# Side-chain swaps in a nanobody against a DUF4160 domain

The target was a DUF4160 domain-containing protein from Bacteroidota.

Target sequence: MFSYALLEPGCYYLIQEQENAPVTMVHIHVVSDYCMYVHRYGETEEMVWKKKSDPIFDIIELLSDHVVKDWQEVYNSTEGTYDYEEGED

Starting nanobody, numbered sequentially along the chain: EVQLVESGGGLVQPGGSLRLSCAASDYNFHLYNMGWYRQAPGKGREFVAAIDLLGRTNYADSVKGRFTISRDNSKNTVYLQMNSLRAEDTAVYYCAASLVPRPSTKYWGQGTQVTVSS

Backbone model:
Amino acid sequence: MFSYALLEPGCYYLIQEQENAPVTMVHIHVVSDYCMYVHRYGETEEMVWKKKSDPIFDIIELLSDHVVKDWQEVYNSTEGTYDYEEGED
Amino acid sequence: EVQLVESGGGLVQPGGSLRLSCAASDYNFHLYNMGWYRQAPGKGREFVAAIDLLGRTNYADSVKGRFTISRDNSKNTVYLQMNSLRAEDTAVYYCAASLVPRPSTKYWGQGTQVTVSS
């Protein structure tokens, strides 16, 4: 079990917040004495304050700058395909 | 842009086996959740199997125990091993990829035909 205190500002991480949860991407923006302002990419995209003590089940990967750039290009692409028949991921 | 190319389809007898492959064009393949879907004539596209970036797998009830999804990130490839094939498995099989963490956006391959017939 880890916590948000382990995450560095400016960095992008793949994490699991809870056991058996979907993998999320988080980008650490602002760090204060007890909290962190985080851009959370999950089922929905949100900006959220997290306590440094908030738990993380697993820190899967710290993305290098090159991988972040490549990921952003695909993530922000408007040329993706659409779901057929209201399919799911 | 991610391009997906399926291969390995064909004609097979009931009870037979086929192994489908899907090659992806993105260097960061490990950031994708991958899946297989199929579409029989006159039906909608249905879920078959999925494997996430952690290697966790999920299967439609109709194929559980007969099909196995796997991935090889060093080859940018996902596989579907299909055993004990039945006539109702006849369909065009499509590879799908979703960039983590987007749940609903998928990239699709062109499809590969699987026909199970005597």
């Amino acid at each position: 079990m880890f916590s948000y205190a382990l995450l560095e500002p400016g960095c992008y991480y793949l994490i699991q917040e809870q056991e058996n949860a979907p993998v999320t991407m988080v980008h650490i923006h602002v760090v204060s004495d007890y909290c962190m302002y985080v851009h959370r990419y999950g089922e929905t995209e949100e900006m959220v304050w997290k306590k440094k003590s908030d738990p993380i089940f697993d820190i899967i990967e710290l993305l290098s700058d090159h991988v972040v750039k490549d990921w952003q290009e695909v993530y922000n692409s408007t040329e993706g395909t659409y779901d057929y028949e209201e399919g799911e991921d | 842009e991610v391009q997906l190319v399926e291969s390995g389809g064909g004609l097979v007898q009931p009870g037979g086996s086929l192994r489908l492959s899907c090659a992806a064009s993105d260097y960061n393949f490990h950031l994708y959740n991958m899946g297989w879907y199929r579409q029989a004539p006159g039906k909608g596209r249905e879920f078959v199997a999925a494997i996430d970036l952690l290697g966790r797998t999920n299967y439609a009830d109709s194929v559980k125990g007969r099909f196995t999804i796997s991935r090889d990130n060093s080859k940018n490839t996902v596989y579907l091993q299909m055993n004990s094939l039945r006539a109702e498995d006849t369909a065009v099989y499509y590879c799908a990829a979703s960039l983590v963490p987007r749940p609903s956006t998928k990239y699709w391959g062109q499809g590969t035909q699987v026909t199970v017939s005597s």

All structures and changes in binding described here were predicted by computation, and none was observed experimentally.

## Thr105 to Tyr

In the binder's CDR3, Thr105 only grazed the target's Thr81. With tyrosine there, the candidate ranked level with the starting design, which remained the baseline. The ring merely brushed target Gly80, and the pose shifted, trading some contacts for others. The extra bulk apparently found little to grip.

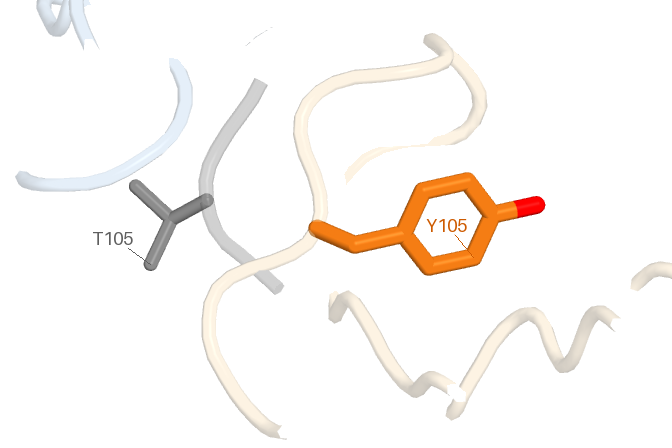
Thr105 to Tyr, with the old binder laid onto the new pose, the old side chain gray and the new one orange; target residues, blue in other close-ups, are too distant to appear. Throughout, dashed lines are the polar contacts of just the one model drawn; the discussion ignores those that don't recur across predictions.

## Leu54 to His

Leu54, in CDR2, rested against the target's Val23 and Ile60. The histidine candidate ranked far lower and could not be placed reliably on the target. A polar ring was probably a poor match for these two aliphatic side chains.

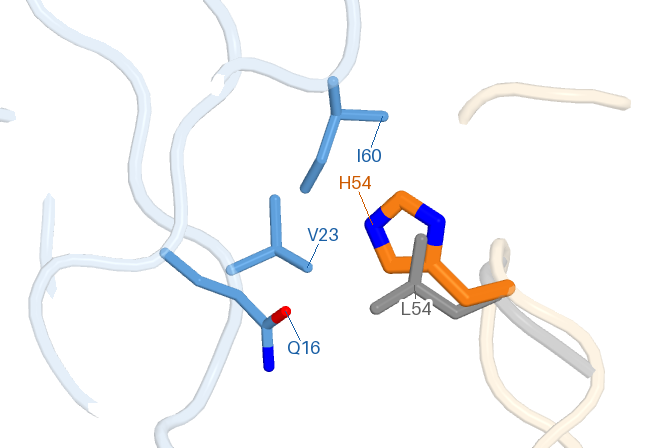
Leu54 to His, laid onto the baseline pose, with target Gln16, Val23 and Ile60.

## Tyr107 to Leu

The ring of CDR3's Tyr107 lay against target Val74 and Gly80. Leucine dropped the candidate far down the ranking. Its binding pose was uncertain, leaving the cause open, but keeping a hydrophobic side chain was evidently not enough.

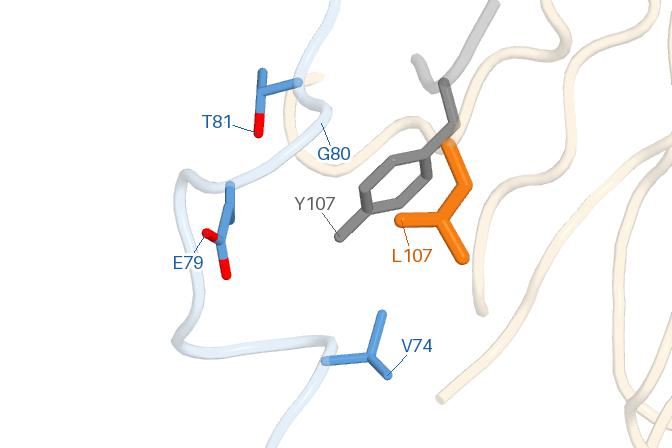
Tyr107 to Leu, with target Val74, Glu79, Gly80 and Thr81.

## Leu31 to Gly

CDR1's Leu31 leaned on Trp71, in a target helix. The glycine candidate ranked far below the baseline, and no dependable pose emerged. Removing the side chain presumably cost a hydrophobic contact and may also have loosened the loop.

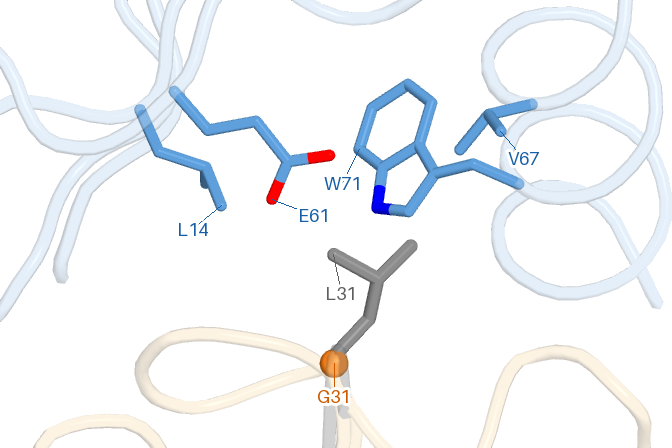
Leu31 to Gly, laid onto the baseline pose, with target Leu14, Glu61, Val67 and Trp71.

## Arg102 to Trp

Arg102, in CDR3, lay against target Tyr75 and hydrogen-bonded to its backbone. This swap ranked lower. Tryptophan settled against target Glu43 instead, the pose moved, and the binder's Leu99 also lost Tyr75. The rigid ring seemed unable to reproduce arginine's combination of reach, packing and hydrogen bonding.

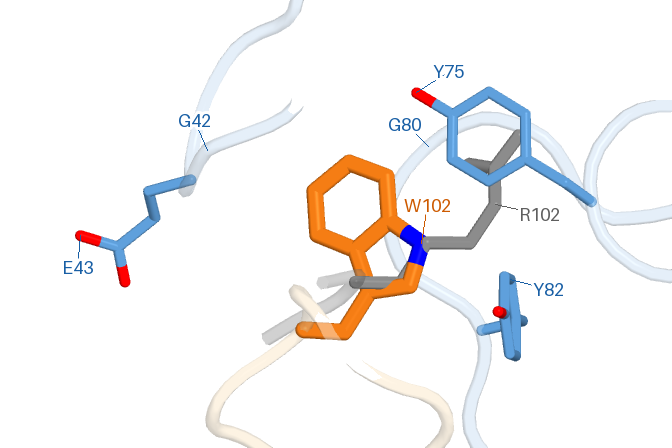
Arg102 to Trp, with target Gly42, Glu43, Tyr75, Gly80 and Tyr82.

## Leu31 to Arg

Here arginine replaced the CDR1 leucine that touched target Trp71. The candidate ranked far lower, with no trustworthy pose. Although target Glu61 was nearby, a long, charged side chain apparently could not stand in for compact hydrophobic packing.

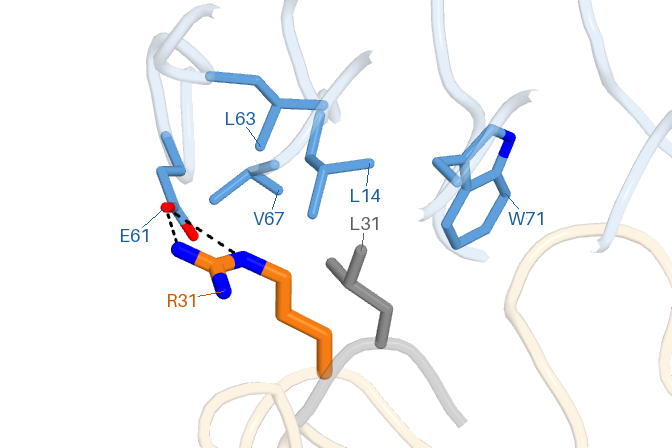
Leu31 to Arg, with target Leu14, Glu61, Leu63, Val67 and Trp71.

## Tyr107 to Lys

Lysine took the place of the CDR3 ring covering target Val74 and Gly80. It ranked below the baseline. The lysine hydrogen-bonded to Gly80's backbone, and the binder's Arg102 gained a hydrogen bond to Tyr75. These additions apparently did not offset the lost packing in this design.

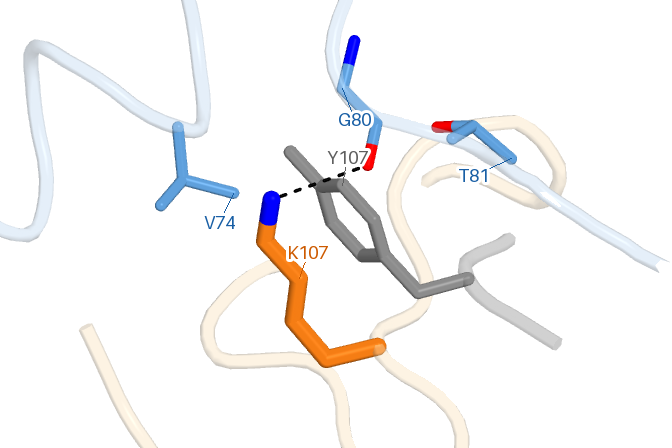
Tyr107 to Lys, with target Val74, Gly80 and Thr81.

## Tyr107 to Ala

The same tyrosine, lying over target Val74 and Gly80, was trimmed to alanine. A far lower rank followed, and the binder's placement was uncertain. At this stage the interface may have depended on the ring's contacts, which a methyl group could not supply.

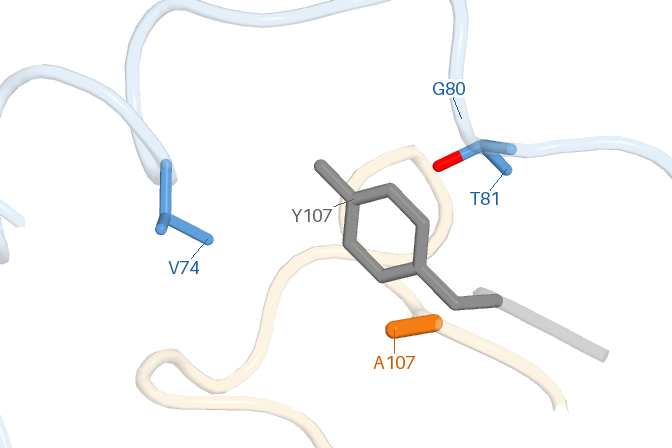
Tyr107 to Ala, with target Val74, Gly80 and Thr81.

## Leu54 to Arg

This swap put arginine where CDR2's leucine met target Val23 and Ile60. It ranked far lower and yielded no convincing pose. As with histidine, the likely problem was a polar group on a hydrophobic patch, despite the nearby target Asp58.

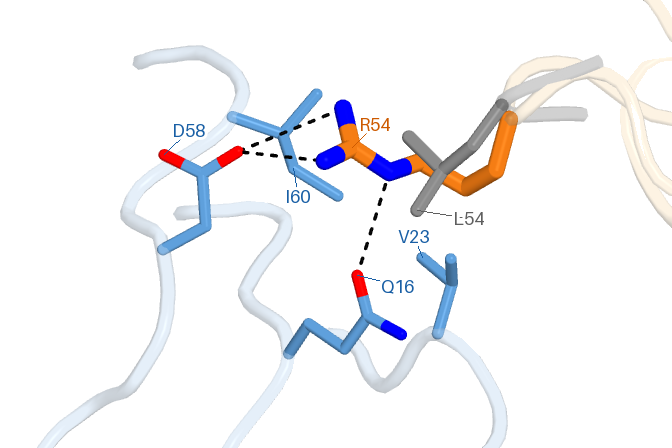
Leu54 to Arg, with target Gln16, Val23, Asp58 and Ile60.

## Tyr32 to Leu

Tyr32, in CDR1, made only slight contact with target Val74. The leucine candidate ranked lower. The new residue had no lasting target contact, and the binder's Pro101 lost its packing against Tyr75. The tyrosine may have mattered mainly as a support for the binding loops.

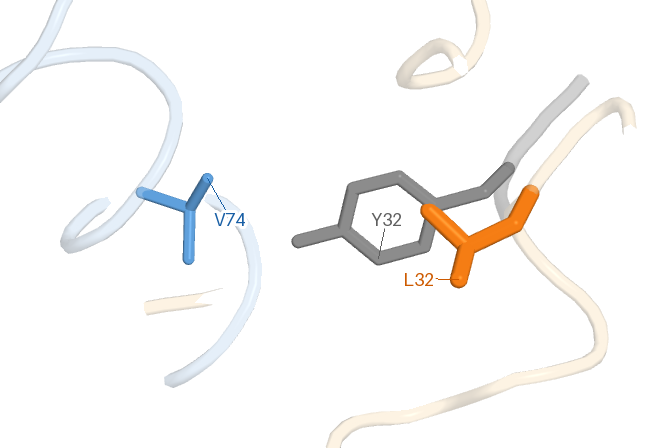
Tyr32 to Leu, with target Val74.

## Thr105 to Lys

CDR3's Thr105, with its glancing contact to target Thr81, was changed to lysine. This candidate ranked higher and became the baseline. Lysine lay along target Gly80 and hydrogen-bonded to the backbones of Ser77 and Glu79. The binder's Arg102 also gained a salt bridge to Glu45 and a hydrogen bond to Tyr75. A flexible chain ending in an amine could probably reach backbone carbonyls that threonine and tyrosine had missed.

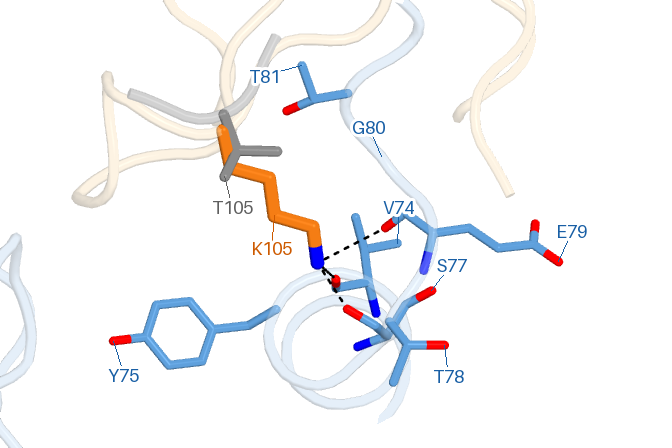
Thr105 to Lys, with the target stretch from Val74 to Thr81, including Ser77, Glu79 and Gly80.

## Pro101 to Gly

Pro101, in CDR3, nestled against target Met25, Tyr41, Gly42 and Tyr75. Glycine lifted the candidate above the baseline and was carried forward with Lys105. It only skimmed Tyr41, Gly42 and Tyr75. The binder's Arg102 gave up its two newly gained interactions, and Ser104 lost a hydrogen bond to target Glu43. The contacts did not explain the gain, though glycine may have relieved backbone strain.

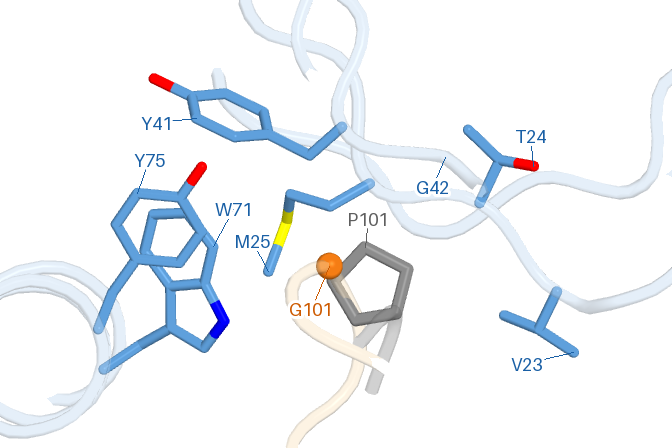
Pro101 to Gly, with target residues including Met25, Tyr41, Gly42 and Tyr75.

## Leu99 to His

CDR3's Leu99 sat against target Trp71, Val74 and Tyr75. With histidine, the design ranked lower. The ring kept Trp71 and Val74 but lost Tyr75, while the binder's His30, Leu31 and Leu54 each lost a contact. Leucine probably fitted this hydrophobic helix face better, despite a new hydrogen bond from the binder's Gly101 backbone to Trp71.

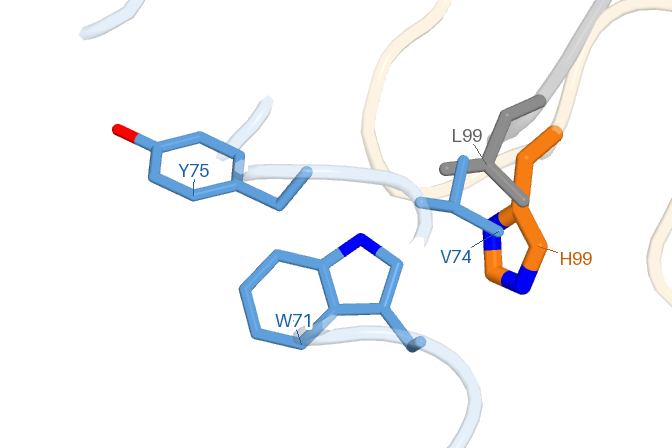
Leu99 to His, with target Trp71, Val74 and Tyr75.

## Asn28 to Phe

Asn28, in CDR1, hydrogen-bonded to target Asp70. The phenylalanine candidate fell far below the baseline in rank. Its ring touched Asp70, Trp71 and Val74, and the binder's Tyr27 also engaged Asp70, while Lys105 lost its packing against Gly80. The added contacts were apparently poor compensation for replacing a polar partner of the carboxylate with a nonpolar ring.

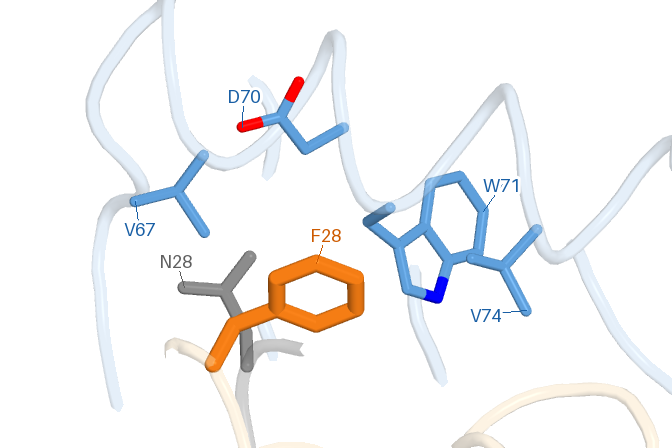
Asn28 to Phe, with target Val67, Asp70, Trp71 and Val74.

## Ser104 to Pro

CDR3's Ser104 formed a backbone-to-backbone hydrogen bond with target Asp83. Proline ranked lower. That bond survived, and the binder's Arg102 gained one to target Tyr82, so the contacts offered no explanation. Proline may have constrained the loop unfavorably.

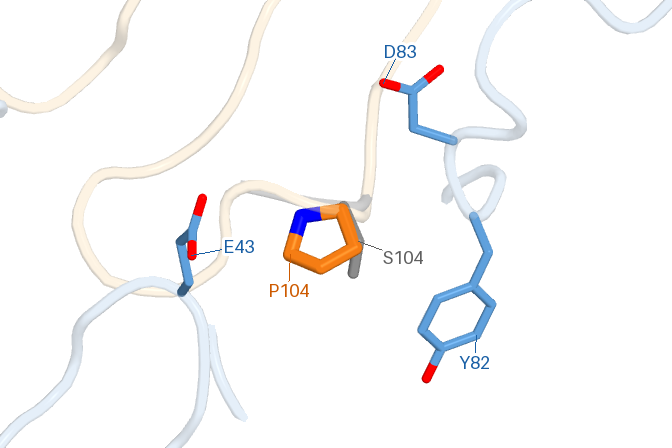
Ser104 to Pro, with target Glu43, Tyr82 and Asp83.

## Lys106 to Asn

Lys106, in CDR3, paired its backbone with that of target Thr81 and formed a salt bridge with Asp83. Asparagine left the ranking essentially unchanged, and the baseline kept lysine. The backbone bond persisted without the salt bridge, suggesting that the charge pair added little to predicted binding.

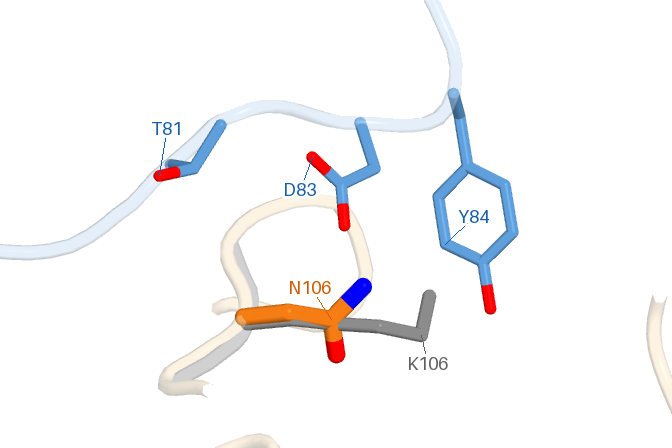
Lys106 to Asn, with target Thr81, Asp83 and Tyr84.

## Tyr107 to Asn

In this baseline, CDR3's Tyr107 contacted target Val74, Glu79 and Gly80. The asparagine candidate ranked about the same and was not adopted. It retained only a faint contact with Gly80, so the ring was dispensable here. Lys105, now holding the same target loop, may have reduced the need for it. However, the earlier swaps at 107 lacked both Lys105 and Gly101, so the effects of residue and background could not be separated.

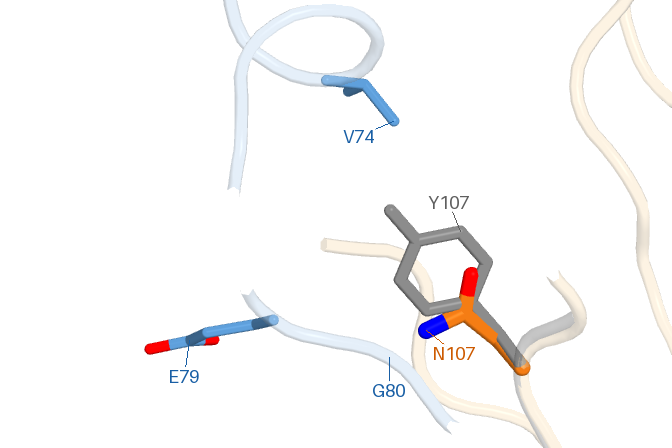
Tyr107 to Asn, with target Val74, Glu79 and Gly80.

## Tyr32 to Leu, revisited

CDR1's Tyr32, still just brushing target Val74, was swapped for leucine in the updated baseline. This time the candidate ranked far lower. Leucine again made no persistent target contact. The binder's Tyr27 came against Asp70, Trp71 and Val74, and Leu54 lost target Gln16. These indirect changes again suggested a role for Tyr32 in organizing the loops.

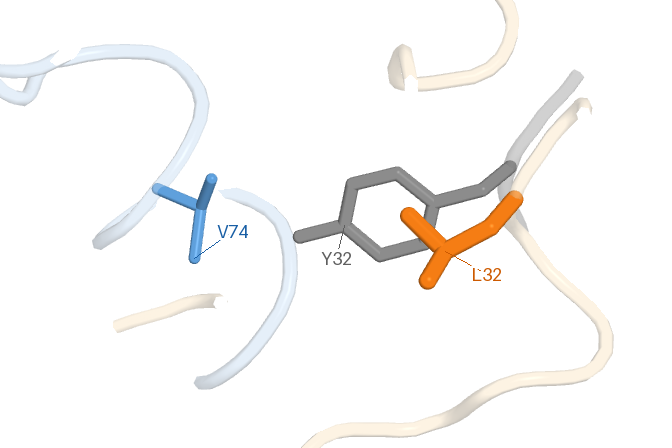
Tyr32 to Leu in the later baseline, with target Val74.

## Leu53 to Phe

CDR2's Leu53 only lightly touched target Leu14 and Val23. Phenylalanine ranked far lower. It pressed against Val23 and Ile60, and CDR3 gained hydrogen bonds, but the binder's Asn28–Asp70, His30–Glu61 and Leu54–Gln16 contacts with the target disappeared. The larger ring probably crowded the patch used by Leu54 and disturbed the fit of CDR1.

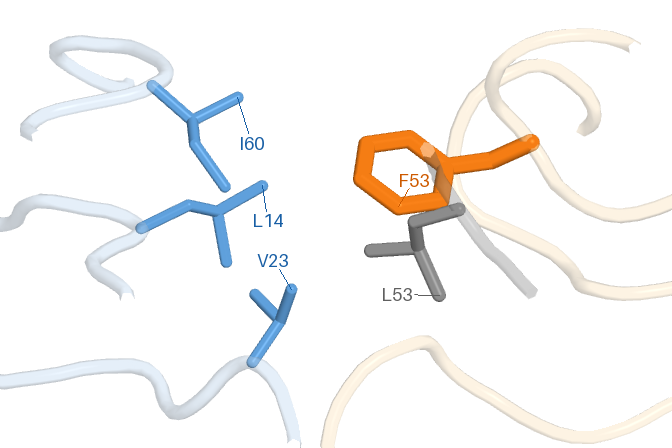
Leu53 to Phe, with target Leu14, Val23 and Ile60.

## The resulting design

The best design combined Thr105 to Lys with Pro101 to Gly. It ranked far higher than the starting nanobody, and its interface was predicted with confidence.

Final sequence: EVQLVESGGGLVQPGGSLRLSCAASDYNFHLYNMGWYRQAPGKGREFVAAIDLLGRTNYADSVKGRFTISRDNSKNTVYLQMNSLRAEDTAVYYCAASLVGRPSKKYWGQGTQVTVSS

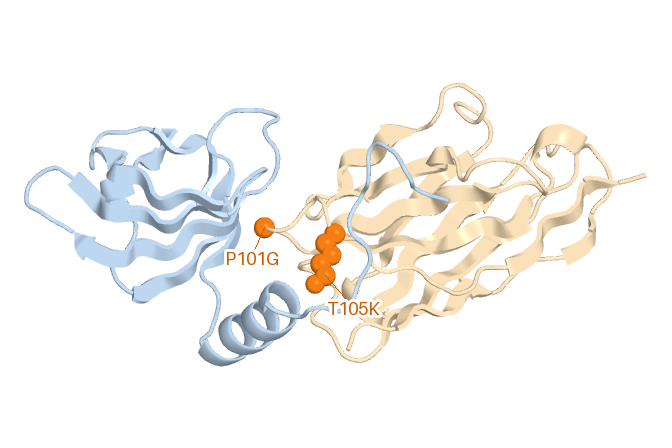
The final complex, with the target pale blue, the binder pale orange and the changed residues, Gly101 and Lys105, as orange spheres.

## What the predictions favored

The predictions favored compact hydrophobic side chains on two target patches: binder Leu31 and Leu99 on the helix face around Trp71, Val74 and Tyr75, and Leu54 on Val23 and Ile60. Val100, never swapped, contacted both regions. Around these patches they favored polar partners, with binder Asn28 at target Asp70 and Arg102 at the Tyr75 backbone. The binder's His30 bonded to Glu61 but was also untested.

Along the target loop from Ser77 to Asp83, backbone hydrogen bonds appeared to matter most. Binder position 105 favored a long side chain ending in an amine, while 104 and 106 bonded through their own backbones, and the salt bridge at 106 was expendable. Glycine was preferred to proline at 101, at least alongside Lys105. Tyrosine was the safest choice at 107, although asparagine matched it in the later baseline.

The predictions argued against histidine or arginine at 54, histidine at 99, glycine or arginine at 31, large aromatic rings at 28, 53 and 102, and proline at 104. They also favored keeping Tyr32 despite its slight contact with the target.